The target is an ACT domain-containing protein from Acidobacteriota.

Target sequence: MRDVSIELKPHPGELARVTSILAQHHVTLRAGTALVVGGRIVARFVPSNIEAARRALDSASVRFEEGEIVPVLLESRAGEMAMLSTRLAEGGVNVRAIYLTGTAGPLLELAVVPDNVQKARRVLEHAAV

Starting binder sequence: MKYPKTAQEQFAFSLRMLDVHENGTPEERRAMMQEAFDVFDEVVEDSIENGEDEEFQIFFFFN

Predicted complex (target, then binder):
Amino acid sequence: MRDVSIELKPHPGELARVTSILAQHHVTLRAGTALVVGGRIVARFVPSNIEAARRALDSASVRFEEGEIVPVLLESRAGEMAMLSTRLAEGGVNVRAIYLTGTAGPLLELAVVPDNVQKARRVLEHAAV
Amino acid sequence: MKYPKTAQEQFAFSLRMLDVHENGTPEERRAMMQEAFDVFDEVVEDSIENGEDEEFQIFFFFN
């Protein structure tokens, strides 16, 4: 499972503009996130079809990067995401993004986008769920 | 203009979005998505105008 990451121009309305580009090209999305940190504005989207997302963004001349998602299940309690982040950091995993993507029954489903997928899988193998 | 300022408030906002996505009408889901875009645009404007110390994150849910 992969996402696309887009650095947005520092203008209001840019998130809506990029989301509309994907919709106009009929890219089905599952989830996403938008963030502001250190003056940087980033959106990430989880498409159902990564090749469709690539074509749509390319045809609209939108620069993007891809990430591989490691899915994690957590209980819906405050602090669970912070604890997950701590476990990844203690395991030496550099994380590009962590965001909520939905639910699996009573559990929250999260996307973890690491620099090193295999290392992240090892750290998370028996820690989350 | 007021938007969620703490990580806990931002997470709560995103859980409200998830609830509307799962349990809302199509009109409610569209309205919630528009609210989220409007909130994010306010954060972007504040980041540009008042300095680049803002930290903000929201989550989106689609079909």

All structures and outcomes here are computed, so each verdict reflects a modelled complex rather than a laboratory measurement.

## Candidate 1: Q57G

Q57, in the binder's strand, hydrogen-bonds to target T33 and the backbone of I98, and rests against L35. Replacing it with glycine is predicted to be harmful, so the starting binder remains the parent sequence. G57 only grazes target A34 and L35, and the missing hydrogen bonds probably account for much of the loss.

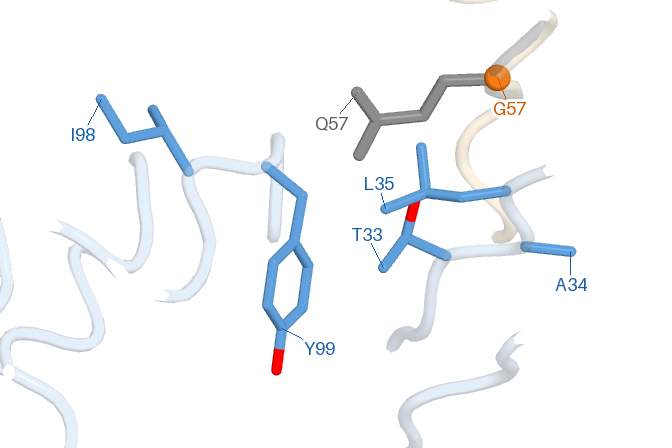
Q57G, with the old side chain in gray, the new residue in orange and target T33, A34, L35, I98 and Y99 in blue. Only one of the repeated predictions is pictured each time, with dashes for its possible hydrogen bonds; the text follows the consensus of the predictions, so the two can differ.

## Candidate 2: F60I

Binder F60 lies against target L15, G32, T33 and A34, pairing its backbone with G32. Isoleucine is predicted to be harmless, but without a gain it is not kept. I60 retains the backbone bond and the contacts with target L15 and G32, suggesting that the ring is dispensable.

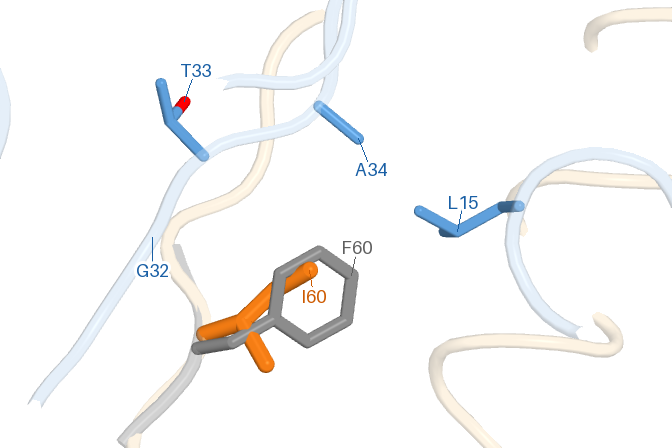
F60I beside target L15, G32, T33 and A34.

## Candidate 3: F56Y

In the binder's strand, F56 makes a backbone hydrogen bond with target V36. The substitution is predicted to be neutral, and the parent sequence stands. Y56 makes the same bond, and its added hydroxyl appears to contribute little.

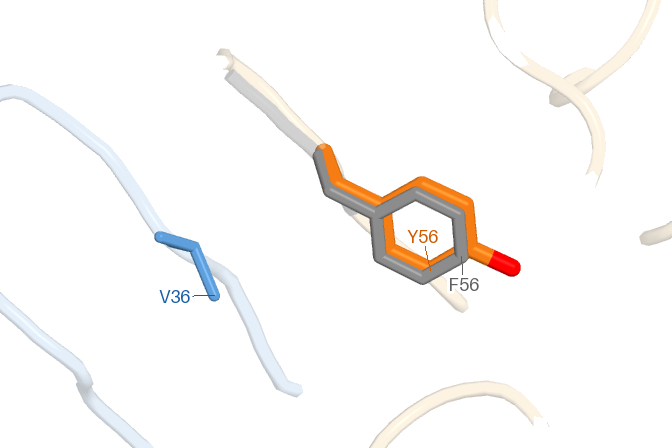
F56Y beside target V36.

## Candidate 4: S47L and F60L

S47, in the binder's second helix, just brushes target V36 and G39, while binder F60 covers target L15 and G32 through A34. Together the substitutions are predicted to be helpful, and both enter the parent sequence. L47 now packs against target I41, and L60 keeps the backbone bond and all the ring's partners except A34. The added hydrophobic contact at 47 is a plausible cause, though neither substitution is tested alone.

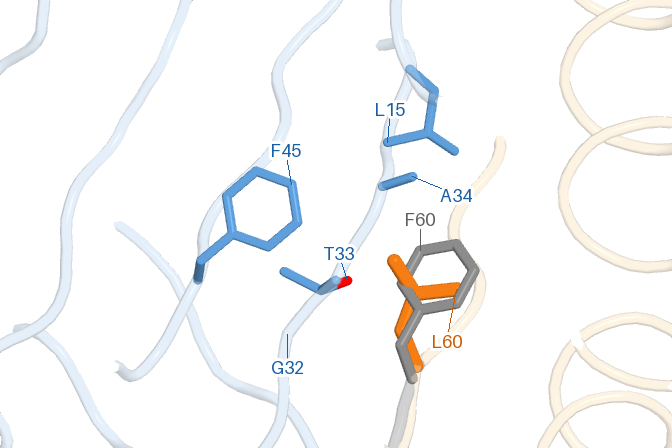
F60L among target L15, G32, T33, A34 and F45.

## Candidate 5: E54R

Binder loop residue E54 has only glancing contact with target V36. Reversing its charge is predicted to be harmless and is not carried forward. R54 is equally peripheral, which may be why the charge matters little.

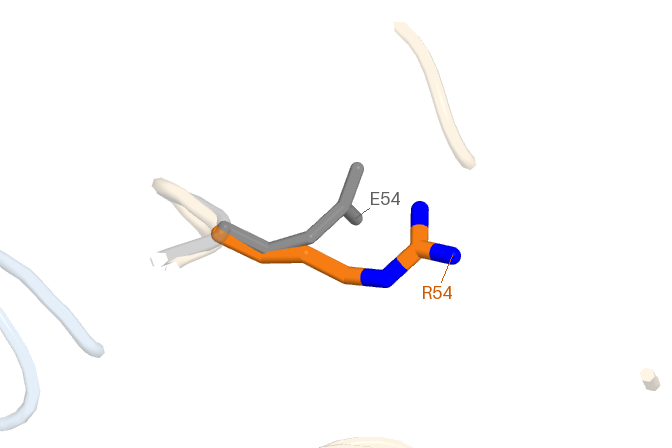
E54R, with no target residue close enough to draw.

## Candidate 6: I58R

The backbone of binder I58 hydrogen-bonds to target T33 and A34. Arginine here is predicted to be very harmful and is rejected. Both bonds disappear, leaving faint contacts with target A34, L35 and V36. A long, charged side chain probably cannot fit this nonpolar stretch without disrupting the strand pairing.

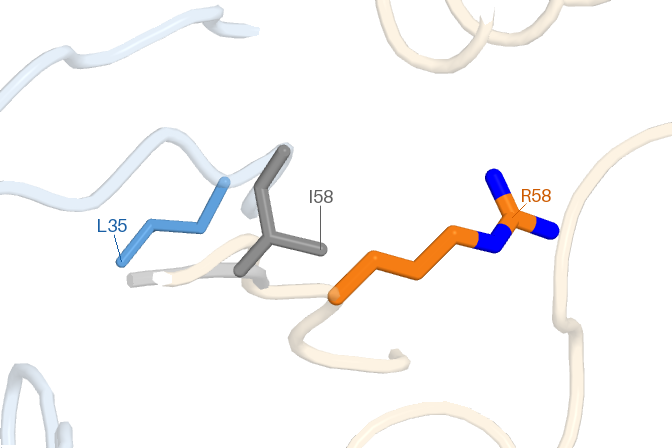
I58R near target L35, with the old binder laid onto the new pose.

## Candidate 7: F56H

Histidine replaces binder F56, the backbone partner of target V36. The change is predicted to be harmful, so F56 stays. The backbone bond survives, and although binder L60 loses target T33, other contacts form, leaving no clear structural explanation. Histidine's polarity may suit the surroundings less well than a larger, more hydrophobic ring.

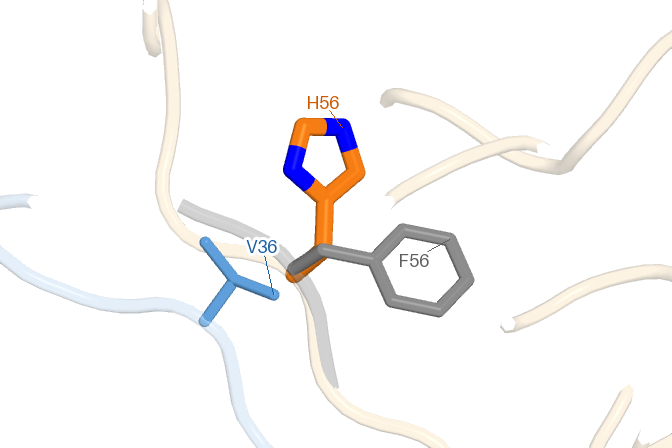
F56H beside target V36.

## Candidate 8: I48H and F61L

Binder I48 meets target P10 from the second helix, and binder F61 meets target L100 and T101 from the strand. The pair is predicted to be harmless, leaving the parent sequence unchanged. H48 has no stable contact, whereas L61 keeps both partners. The contact with target P10 thus seems expendable, and leucine appears sufficient at 61.

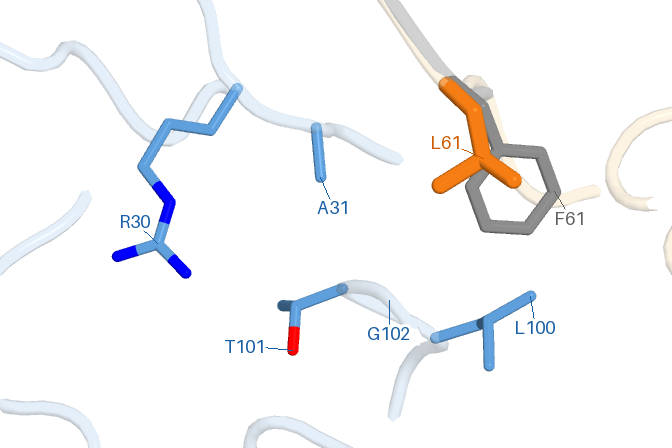
F61L with target R30, A31, L100, T101 and G102.

## Candidate 9: E52D

In the parent sequence, loop residue E52 has no lasting contact with the target. Shortening it is predicted to be neutral, and E52 is retained. D52 merely skims target G39, presumably too lightly to matter.

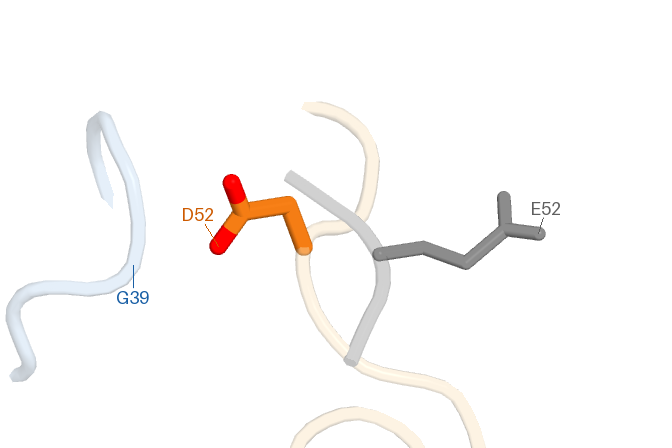
E52D near target G39.

## Candidate 10: E45A

E45, on the binder's second helix, leans against target P12. Alanine is predicted to be harmless but is not adopted. A45 hardly reaches the proline, while neighbouring binder V44 now contacts it and may compensate.

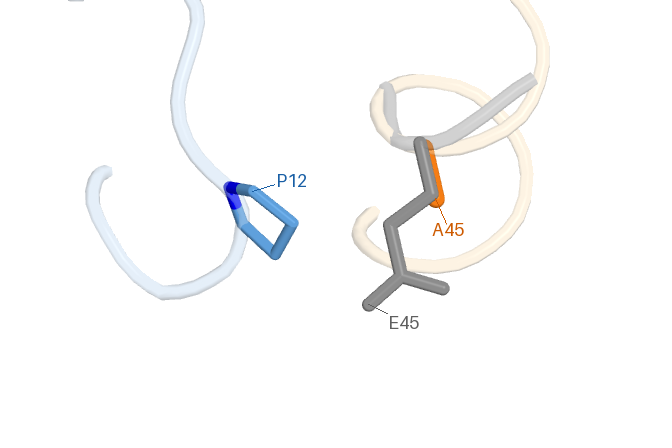
E45A beside target P12.

## Candidate 11: D53I

D53 sits in the binder's loop without a consistent target partner. Isoleucine is predicted to be helpful and joins the parent sequence. I53 settles against target V36, although binder E55 loses its contact with target V37. The gain likely comes from exchanging a charged group for a hydrophobic one that can cover V36.

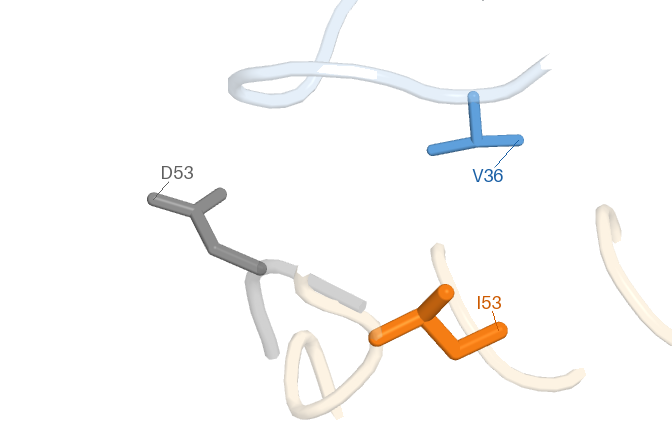
D53I beside target V36, with the old binder laid onto the new pose.

## Candidate 12: L47H and F56I

Binder L47 touches target I41, and binder F56 pairs with the backbone of target V36. This combination is predicted to be harmful and is dropped. I56 preserves the backbone bond, while H47 contacts target V36, G39 and I41. Placing a polar ring among nonpolar groups may cost more than the extra contacts return, but the two substitutions' effects cannot be separated.

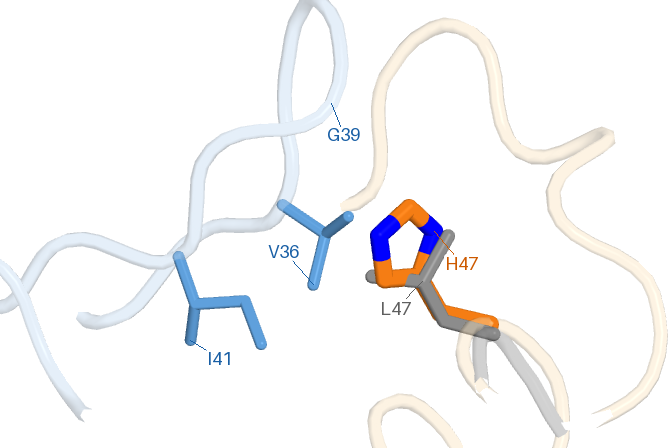
L47H among target V36, G39 and I41.

## Candidate 13: F40M and I58V

From the second helix, binder F40 spans target L15, A34, L35, V36 and I41, while binder I58 bonds through its backbone to target T33 and A34. Changing both is predicted to be very harmful, and neither change is kept. V58 maintains those bonds and packs against A34, but M40 reaches only target L15 and A34. Losing the ring's broad hydrophobic coverage is a likely cause, though valine may contribute.

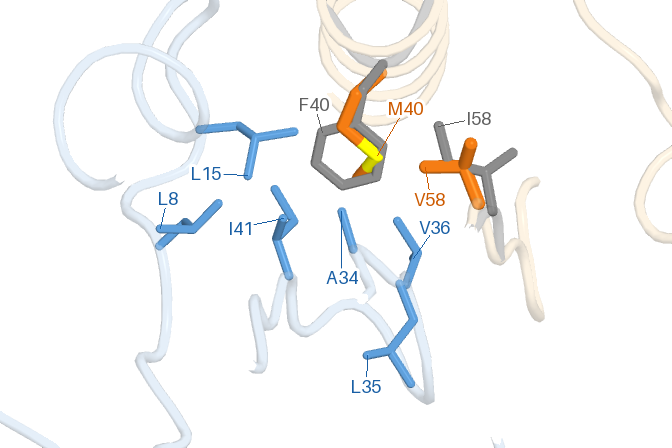
F40M and I58V with target L8, L15, A34, L35, V36 and I41.

## Candidate 14: E45D

This substitution shortens binder E45, which rests on target P12. It is predicted to be neutral, so the parent sequence holds. D45 still touches the proline, and together with the alanine result this suggests an undemanding position.

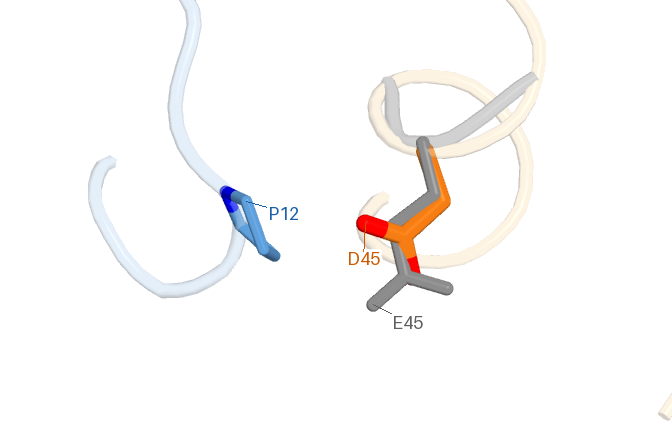
E45D beside target P12.

## Candidate 15: D41A and I58T

D41, in the binder's second helix, touches target P12 and hydrogen-bonds to the backbone of G13, while binder I58 pairs with the target strand at T33 and A34. The candidate is predicted to be very harmful and is discarded. Its placement on the target is too uncertain for new contacts to be read. Alanine cannot make aspartate's side-chain hydrogen bond and threonine is more polar than isoleucine, so either could be responsible.

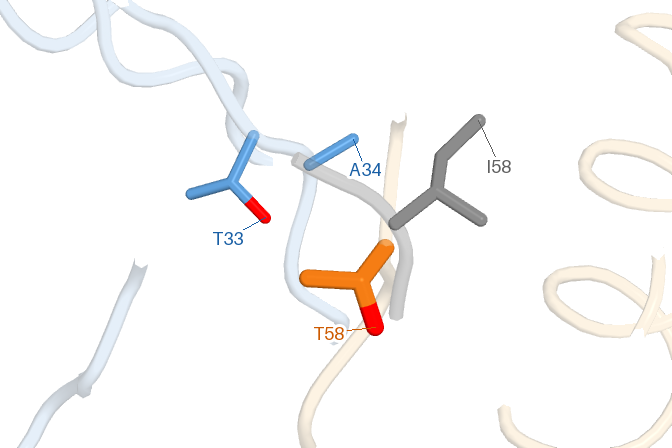
I58T with target T33 and A34.

## Candidate 16: E22R

On the binder's first helix, E22 touches and hydrogen-bonds to target T103. Arginine is predicted to be harmless, and E22 stays. R22 makes both interactions too, plausibly because a threonine can either donate or accept a hydrogen bond.

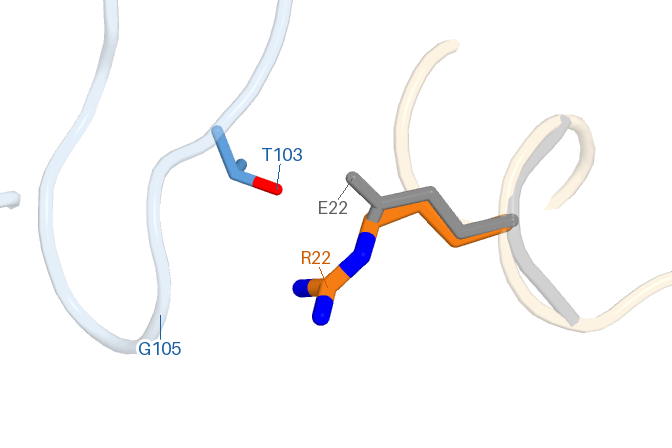
E22R near target T103 and G105.

## Candidate 17: F56V

Valine removes the ring from binder F56, whose backbone binds target V36. The predicted effect is neutral, and the parent sequence is unchanged. The bond persists, and binder V43 and L47 gain contact with V36. A hydrophobic residue well suited to strands seems an adequate substitute.

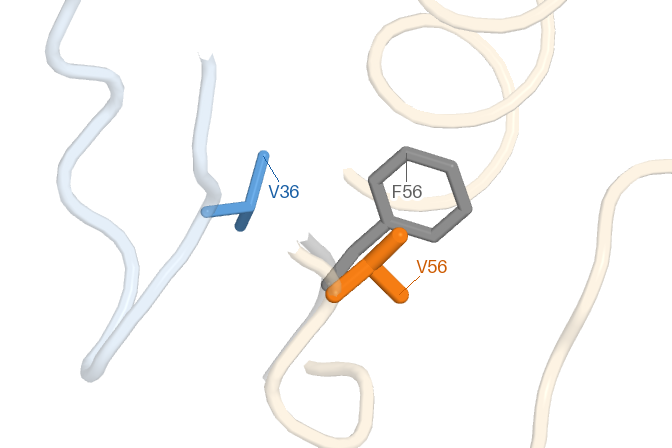
F56V beside target V36.

## Candidate 18: D41L and E55M

Binder D41 engages target P12 and the G13 backbone, while E55, in the binder's strand, only brushes target V36. These substitutions are predicted to be very harmful and are rejected. No reliable binding pose emerges. Both candidates lacking D41 share this outcome, which points toward its hydrogen bond, although each carries a second change.

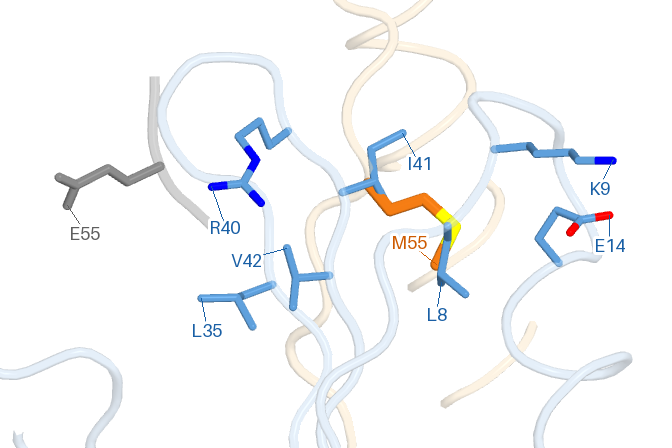
E55M near target L8, K9, E14, L35, R40, I41 and V42, with the variant laid onto the earlier design's pose.

## Candidate 19: M17A

M17, in the binder's first helix, makes no persistent target contact. Trimming it to alanine is predicted to be helpful, and the substitution is kept. A17 has no steady partner either, so contacts do not explain the gain. Alanine's preference for helices is one possible reason.

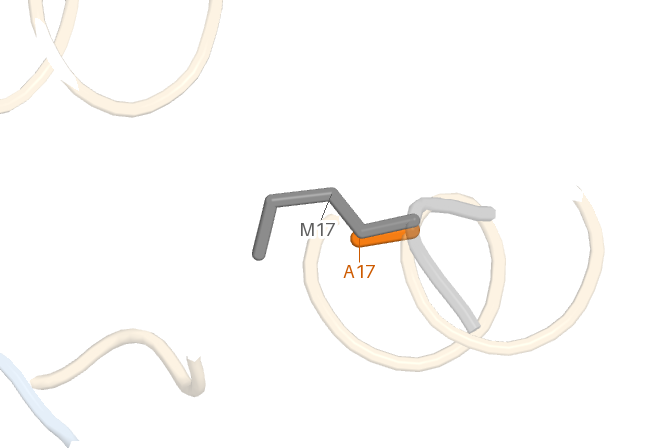
M17A, with no target residue close enough to draw.

## The resulting binder

The best design carries M17A, S47L, D53I and F60L. It has a confidently modelled interface and is predicted to be far better than the start.

Final sequence: MKYPKTAQEQFAFSLRALDVHENGTPEERRAMMQEAFDVFDEVVEDLIENGEIEEFQIFLFFN

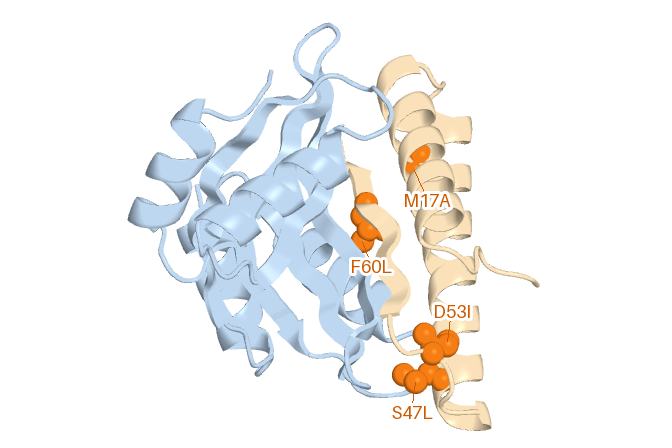
The whole final complex, with the target in pale blue, the binder in pale orange and side chains that differ from the start as orange spheres.

The predictions favor a binder strand whose backbone at positions 56, 58, 60 and 62 pairs with target V36, A34, G32 and R30. Along it, they favor hydrogen-bonding glutamine at 57, isoleucine at 58 and largely hydrophobic side chains at 56, 60 and 61, which need not be aromatic. Binder F11, L18, F37, F59 and F62 also supply packing, but are never varied.

On the second helix, the preferred designs keep a broad aromatic ring at 40 and an aspartate at 41 that reaches the backbone of target G13. Nearby, they place nonpolar residues at 47 and 53 against target I41 and V36. The evidence for 40, 41 and 47 comes only from paired substitutions. Alanine is favored at binder position 17, while 22, 45, 52 and 54 tolerate the changes tried.

The predictions argue against glycine at 57, arginine at 58 and histidine at 56, and more tentatively against histidine at 47 or giving up binder F40 or D41.